# Substitutions in a minibinder against a gammaproteobacterial SH3 domain-containing protein

The target was an SH3 domain-containing protein from Gammaproteobacteria.

Target sequence: MEYKVVKDYQDAPESPIRIVKGERLQLVEESNPEGDWANWILCRGENKEGWVPKQILVIENNEVTVLEDYVANEHNLTVGEILVQEHELNGWIWSKKLGNSEELAWAPLNHLRAV

Starting binder: QSVAIERARALFGWLKKRRRALLAALAAAGSGSSSSSSLAAEAERVRRQANSAYNLFREFQMMGLSEEEMAEELREFIEENGDEEFLQ

Modelled complex:
């Protein structure tokens, strides 16, 4: 499962949200279920805030409980780079760059082409 | 093509550049100087602003808001931060 970068991506956050299993956060917003970005929840905790995949949350009223550890770090991508996918969620791949093999991060599928 | 989304992305990009400049100035100042403590505090403030701008940019992509709604939220964000350099 390899992808080639076909469009530069330089929007990686410098302070991605980091959450752990069992953590509770406030539900602030839900993404539009009919758009390109369905199944995301904007979560807010003490000194942290970020969009989290709905699939790893339990929602109760205005609060979420985290089901598994999650870090929202992303790759910055340059056209021509190759990514090796571990898994896919909500239009993003958890992946490493070929040749820079140790860092795992999210990359958006809409900047990639399968090879 | 959303004007508001591109402006929010640009704001996020501008804040990232500002933070990197502050971190470079901090490194050049050397540890233990009085200016390094001030630069570190400002870098942390800008880091929080950049994180908020990133989340606003993603909110605009994710929520299906109208251009008018996004423009209003972006205006409020910029007013709350009070940074005239970005507005030029």
């Amino acid at each position: 499962m390899e992808y080639k970068v076909v469009k530069d991506y330089q929007d990686a956050p410098e302070s991605p949200i980091r959450i752990v299993k069992g953590e509770r956060l406030q539900l602030v917003e839900e993404s539009n279920p009919e758009g390109d970005w369905a199944n995301w929840i904007l979560c807010r905790g003490e000194n942290k805030e970020g969009w989290v995949p709905k699939q790893i949350l339990v929602i109760e009223n205005n609060e979420v409980t985290v089901l598994e550890d999650y870090v929202a770090n992303e790759h910055n991508l340059t056209v021509g780079e190759i990514l090796v996918q571990e898994h896919e969620l909500n239009g993003w791949i958890w992946s490493k760059k070929l040749g820079n093999s140790e860092e795992l991060a999210w990359a958006p599928l809409n900047h990639l082409r399968a090879v | 093509q959303s004007v508001a989304i591109e402006r929010a992305r640009a704001l996020f990009g501008w804040l990232k550049k500002r933070r990197r400049a502050l971190l470079a100035a901090l490194a050049a100042a050397g540890s233990g100087s009085s200016s390094s403590s001030s630069l570190a505090a400002e870098a942390e403030r800008v880091r929080r602003q950049a994180n908020s701008a990133y989340n606003l940019f993603r909110e605009f992509q994710m929520m299906g808001l109208s251009e008018e709604e996004m423009a209003e939220e972006l205006r409020e964000f910029i007013e709350e931060n009070g940074d005239e350099e970005f507005l030029q």

The structures and the effects on binding are all computational predictions and have not been measured experimentally.

## The edges of the interface

The first candidate made the substitution R20H in binder helix 1, where the arginine formed a salt bridge with target E14. It ranked worse than the start. Histidine hydrogen-bonded to E14 instead, but being mostly uncharged, it probably offered less attraction.

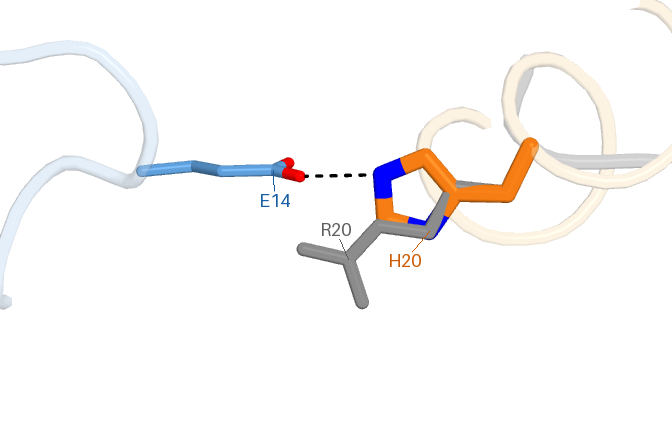
R20H beside target E14, with the old binder laid onto the new pose (old side chain gray, new one orange, target residues blue). The close-ups each come from a single predicted structure, whose polar contacts are dashed; some don't hold up in repeat predictions, and the text doesn't count them.

G64H replaced a binder loop glycine that only grazed target N32. Computed binding hardly moved. The histidine hydrogen-bonded to N32, to no apparent net benefit, and the start remained the best design so far.

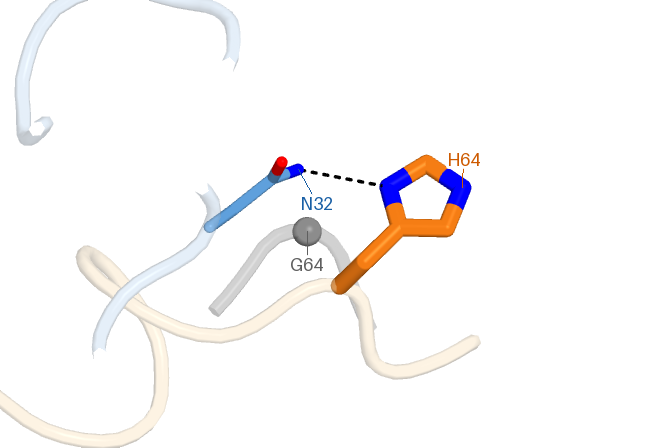
G64H beside target N32.

Next came R9N, M62D and M63L. Binder R9 had paired with target D11, M62 had nestled against target S31, W37, W40 and W51, and M63 had lain along target E29, E30 and S31. This candidate ranked far worse, and no reliable bound arrangement emerged. Burying a carboxylate among tryptophans seemed the likeliest problem, though M62D was never tried alone.

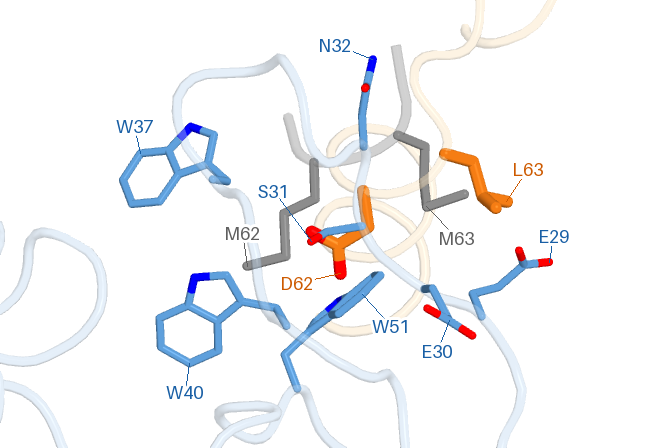
M62D and M63L laid onto the earlier pose, near target E29 to N32, W37, W40 and W51.

## The helices along target D11 and E29

F57W enlarged a ring on binder helix 2 that rested against target D11. Computed binding went up, and the substitution was carried forward. Tryptophan touched the same residue, so the contacts did not explain the gain, although a broader ring might have covered that surface more fully.

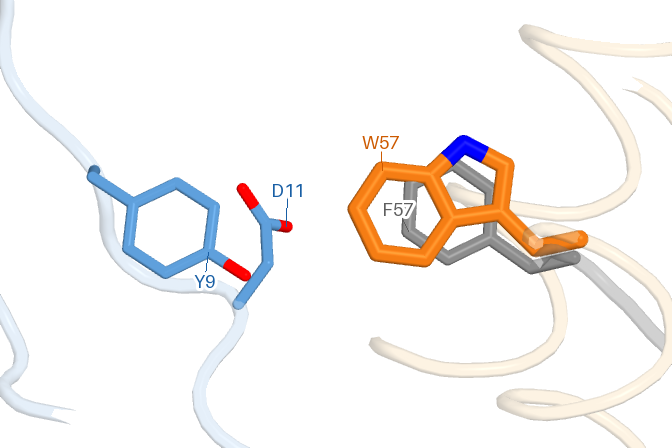
F57W near target Y9 and D11.

R19Y, A21G, Y54R and M63R were then added together. Binder R19 had paired with target E14, A21 had no lasting contact, Y54 had touched target P13 and hydrogen-bonded to E74, and M63 had touched target E30 and S31. The candidate ranked worse than the best design so far. The new arginines formed salt bridges with target E74 and E29, but Y19 merely leaned on E14, and binder F12 lost target A12 and P13. Those losses, perhaps with a helix loosened by glycine, may have outweighed the new pairs.

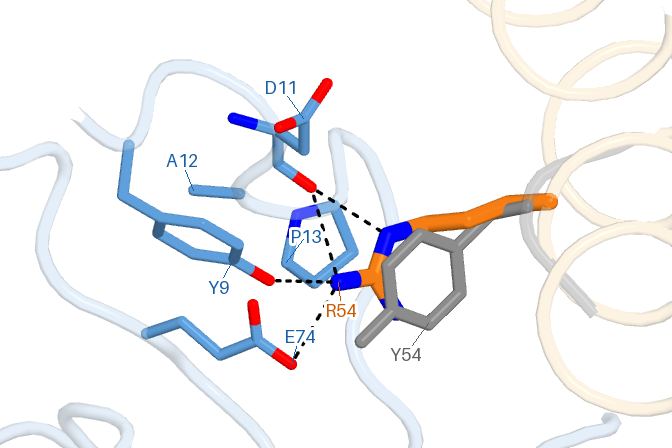
Y54R among target Y9, D11, A12, P13 and E74.

Another candidate combined F12Y, A29S and E59R. Binder F12 had covered target D11 to P13, A29 had no regular partner, and E59 had touched target W51 and the similarly charged E29. The ranking was essentially unchanged, so none was kept. R59 paired with E29, while Y12 hydrogen-bonded to the target backbone but left P13, possibly offsetting a gain from the charge reversal.

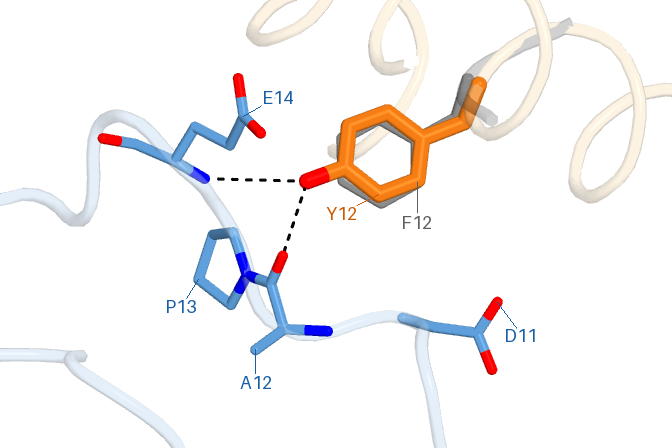
F12Y along target D11 to E14.

E59R returned alongside N55I and M63Q. Binder N55 had touched target L42 and W51 and hydrogen-bonded to the E49 backbone, while E59 and M63 bordered target E29 to S31. Computed binding went up, and all three joined W57 in the best design so far. I55 fitted against target L42, E49 and G50, R59 paired with E29, and Q63 hydrogen-bonded to E29 and the backbone of E30 and N32. Nonpolar packing and better partners for the acidic patch plausibly helped, but their contributions could not be separated.

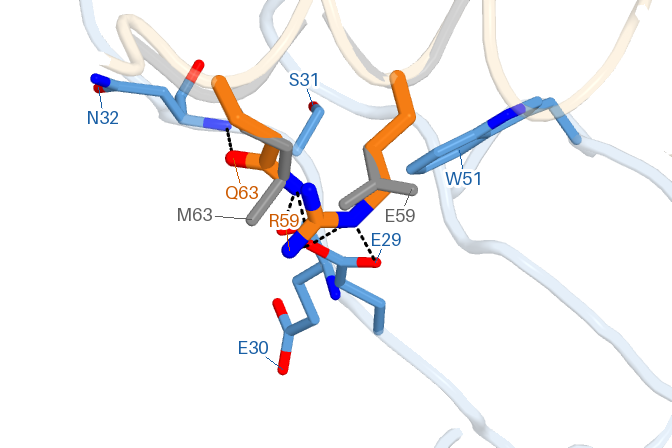
M63Q and E59R near target E29 to N32 and W51.

## The target's aromatic surface and its rim

F12Y, R19K and Q61P changed binder residues that had met target D11 to P13, E14 and W37, respectively. Computed binding dropped sharply. K19 preserved the salt bridge and P61 still reached W37, but binder Q63 lost its hydrogen bond to target N32. Since F12Y had been tolerated in other company, proline distorting helix 2 was the leading suspect.

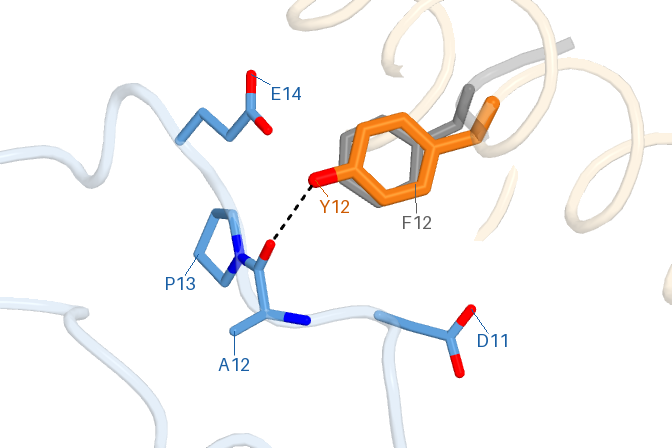
F12Y beside target D11, A12, P13 and E14.

Y54L, I55Q and Q61K followed. Binder Y54 had engaged target P13 and E74, I55 the patch around target L42, and Q61 target W37. This candidate ranked far worse. Although K61 gained a salt bridge with target D11, neither L54 nor Q55 held a lasting contact, suggesting that an added charge pair could not replace their packing.

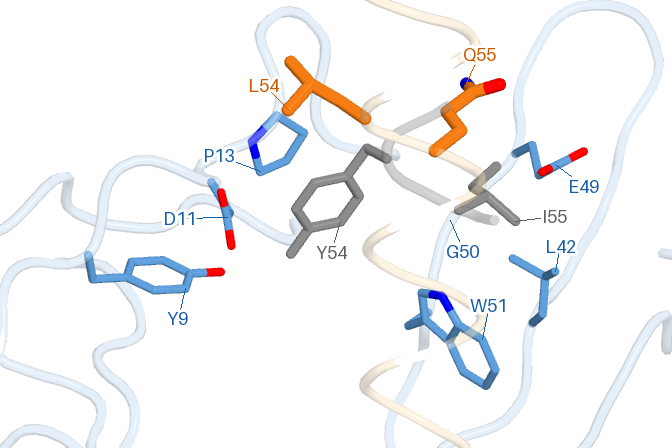
I55Q and Y54L near target P13, L42, E49, G50 and W51.

The next candidate carried K16H, W57R, R58P and R59N. Binder K16 had hydrogen-bonded to the backbone of target Q10 and A12, and R58 to target Y9 while lying against W37 and W92. Binder W57 and R59 had met target D11 and E29. Computed binding fell steeply, leaving no trustworthy placement. Proline within the contact helix was probably disruptive, though any of the four could have contributed.

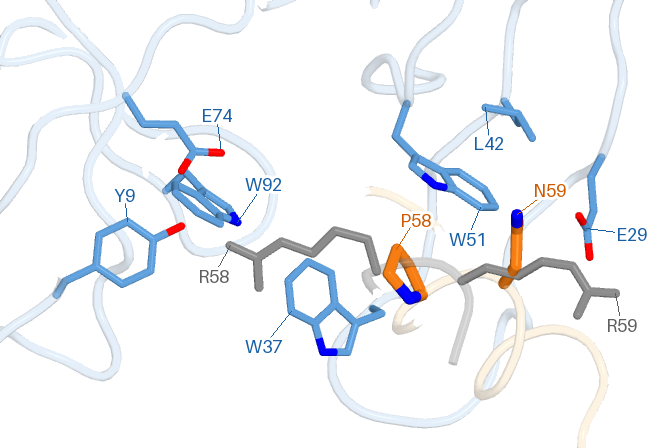
R58P and R59N laid onto the earlier pose, near target Y9, E29, W37, W51 and W92.

K16Y and R58L revisited two of those hydrogen-bonding positions, together with R48F at a site without lasting contact. The result ranked far worse. Y16 rested on target E14 and L58 on target W51, without the former hydrogen bonds. These sites apparently needed more than bulk, perhaps a long side chain with a positively charged tip.

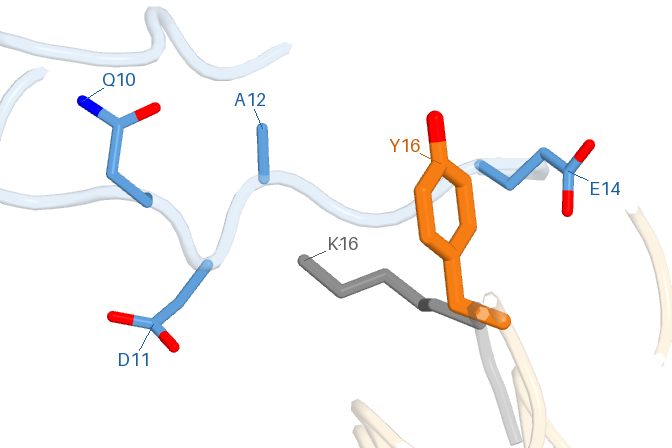
K16Y near target Q10, D11, A12 and E14.

N51H, R59K and Q63L came next. Binder N51 had only brushed target S15 and E49, while R59 and Q63 both engaged target E29. Computed binding stayed about level, and the set was not adopted. H51 hydrogen-bonded to the E49 backbone, K59 retained the salt bridge, and L63 exchanged hydrogen bonds for packing against target E29 and W51. Gains and losses may have balanced.

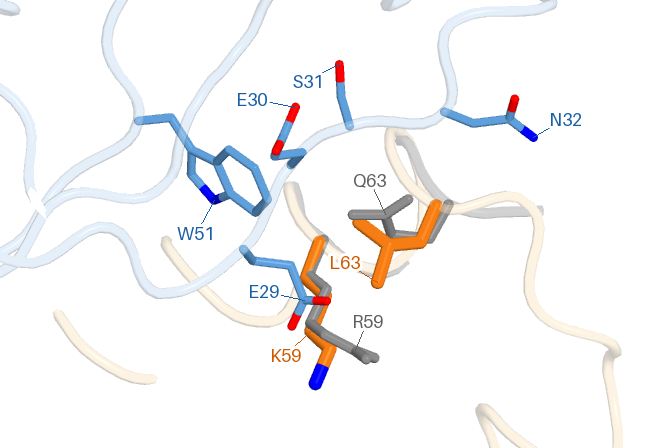
Q63L and R59K near target E29 to N32 and W51.

R19H, Y54E, W57Y and R58L replaced the binder's partners for target E14, E74, D11 and Y9, respectively. The candidate ranked far worse and could not be placed with confidence. Removing two positive charges and introducing a negative one near E74 probably suited this acidic surface poorly.

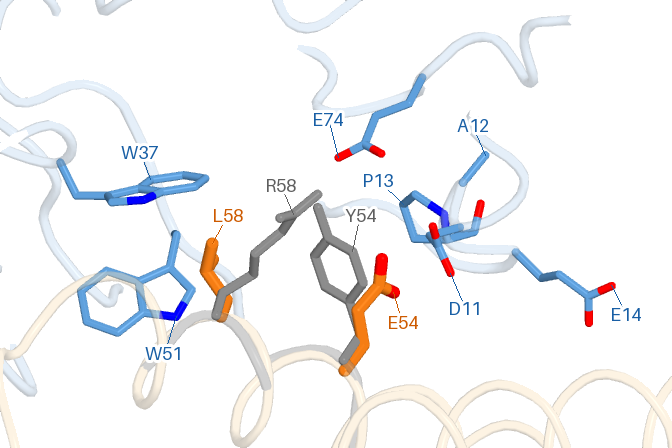
R58L and Y54E laid onto the earlier pose, near target P13, W37, W51 and E74.

## The end of helix 2 and the adjoining loop

A25E, S36A, G64P and D83L all altered binder positions lacking a consistent target partner. Computed binding went up, making this the best design so far, and all four were retained. Only P64 gained a contact, against target N32. Proline may also have stiffened the loop, but effects of the other three on the fold could not be excluded.

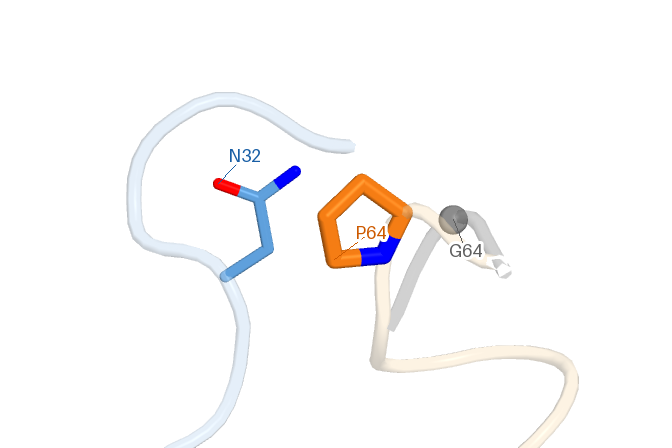
G64P beside target N32.

R19E, R47Y, R58Q and P64Q were tried on that background. Binder R19 had paired with target E14, R47 had hydrogen-bonded to target S15, R58 had sat among the target's aromatic rings, and P64 had touched target N32. Computed binding went far down, with no dependable complex to inspect. Losing three arginines while placing glutamate near E14 likely undermined the charge match.

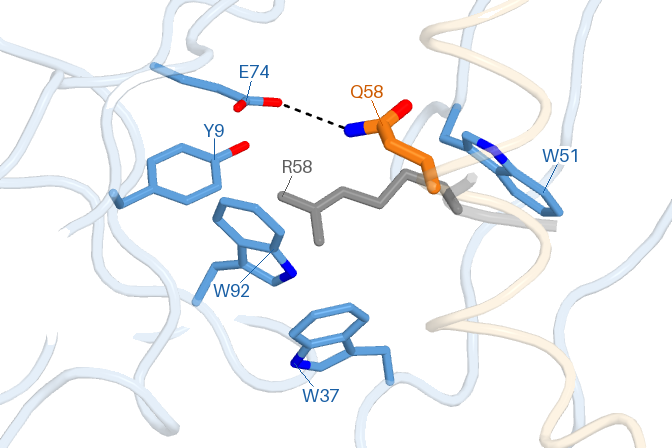
R58Q near target Y9, W37, W51, E74 and W92.

Y54R, I55N, Q63R and P64G altered the binder's contacts with target P13 and E74, the L42 patch, and the stretch from E29 to N32. This combination ranked far worse. R54 and R63 formed salt bridges with E74 and E29, but N55 and G64 scarcely reached the target. Again, extra charge pairs seemed a poor trade for close fit.

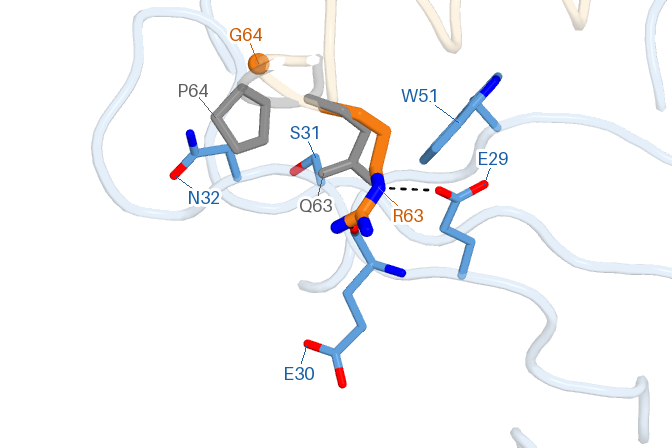
Q63R and P64G near target E29 to N32 and W51.

M62F replaced the binder methionine lodged against target S31, W37, W40 and W51. The ranking barely changed, and methionine stayed. Phenylalanine kept those partners and the backbone hydrogen bond with target N32, although binder R58 and Q61 lost touch with W37. The site appeared to accept either large nonpolar residue.

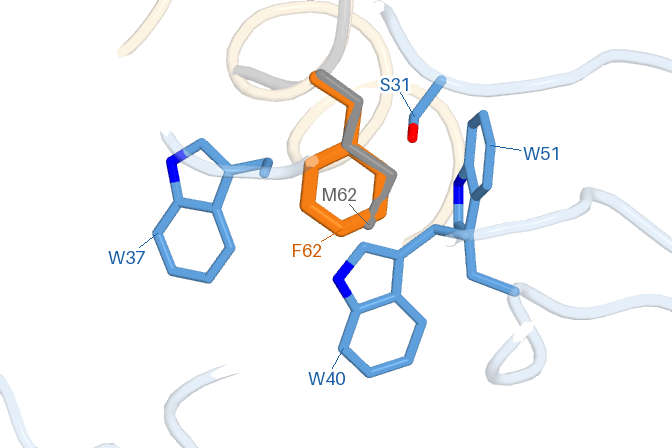
M62F among target S31, W37, W40 and W51.

## The interface as a whole

The overall best design carried A25E, S36A, N55I, F57W, E59R, M63Q, G64P and D83L. It ranked far better than the start and had a confidently predicted interface.

Final binder: QSVAIERARALFGWLKKRRRALLAELAAAGSGSSSASSLAAEAERVRRQANSAYILWRRFQMQPLSEEEMAEELREFIEENGLEEFLQ

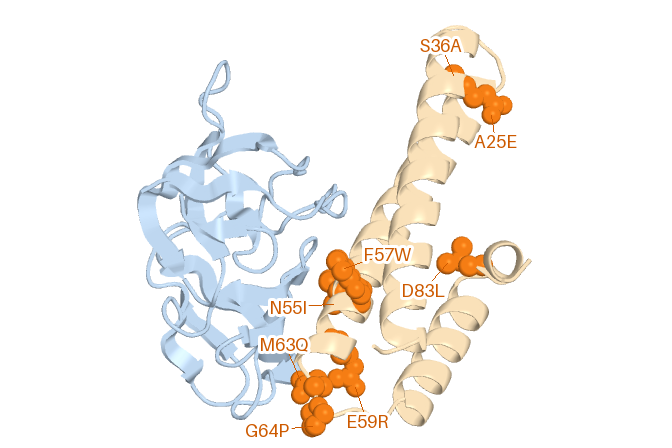
The final complex, with the target pale blue, the binder pale orange and side chains that differ from the start as orange spheres.

The predictions favored a binder whose helix 2 combined packing with well-placed charge: methionine or phenylalanine at 62 among the target's tryptophans, isoleucine at 55 against target L42, tyrosine at 54 by target P13 and E74, and arginine at 58 by target Y9. Tryptophan at 57 gave the only gain traced to a single substitution, while most other preferences were inferred from combinations.

Around this core, they favored positive side chains at binder positions 9, 16, 19, 20 and 59, facing target D11, E14 and E29, with glutamine at 63 and proline at 64 in the loop. They argued against proline within helix 2, acidic residues at 19, 54 or 62, replacing R58, and gaining salt bridges at the expense of packing.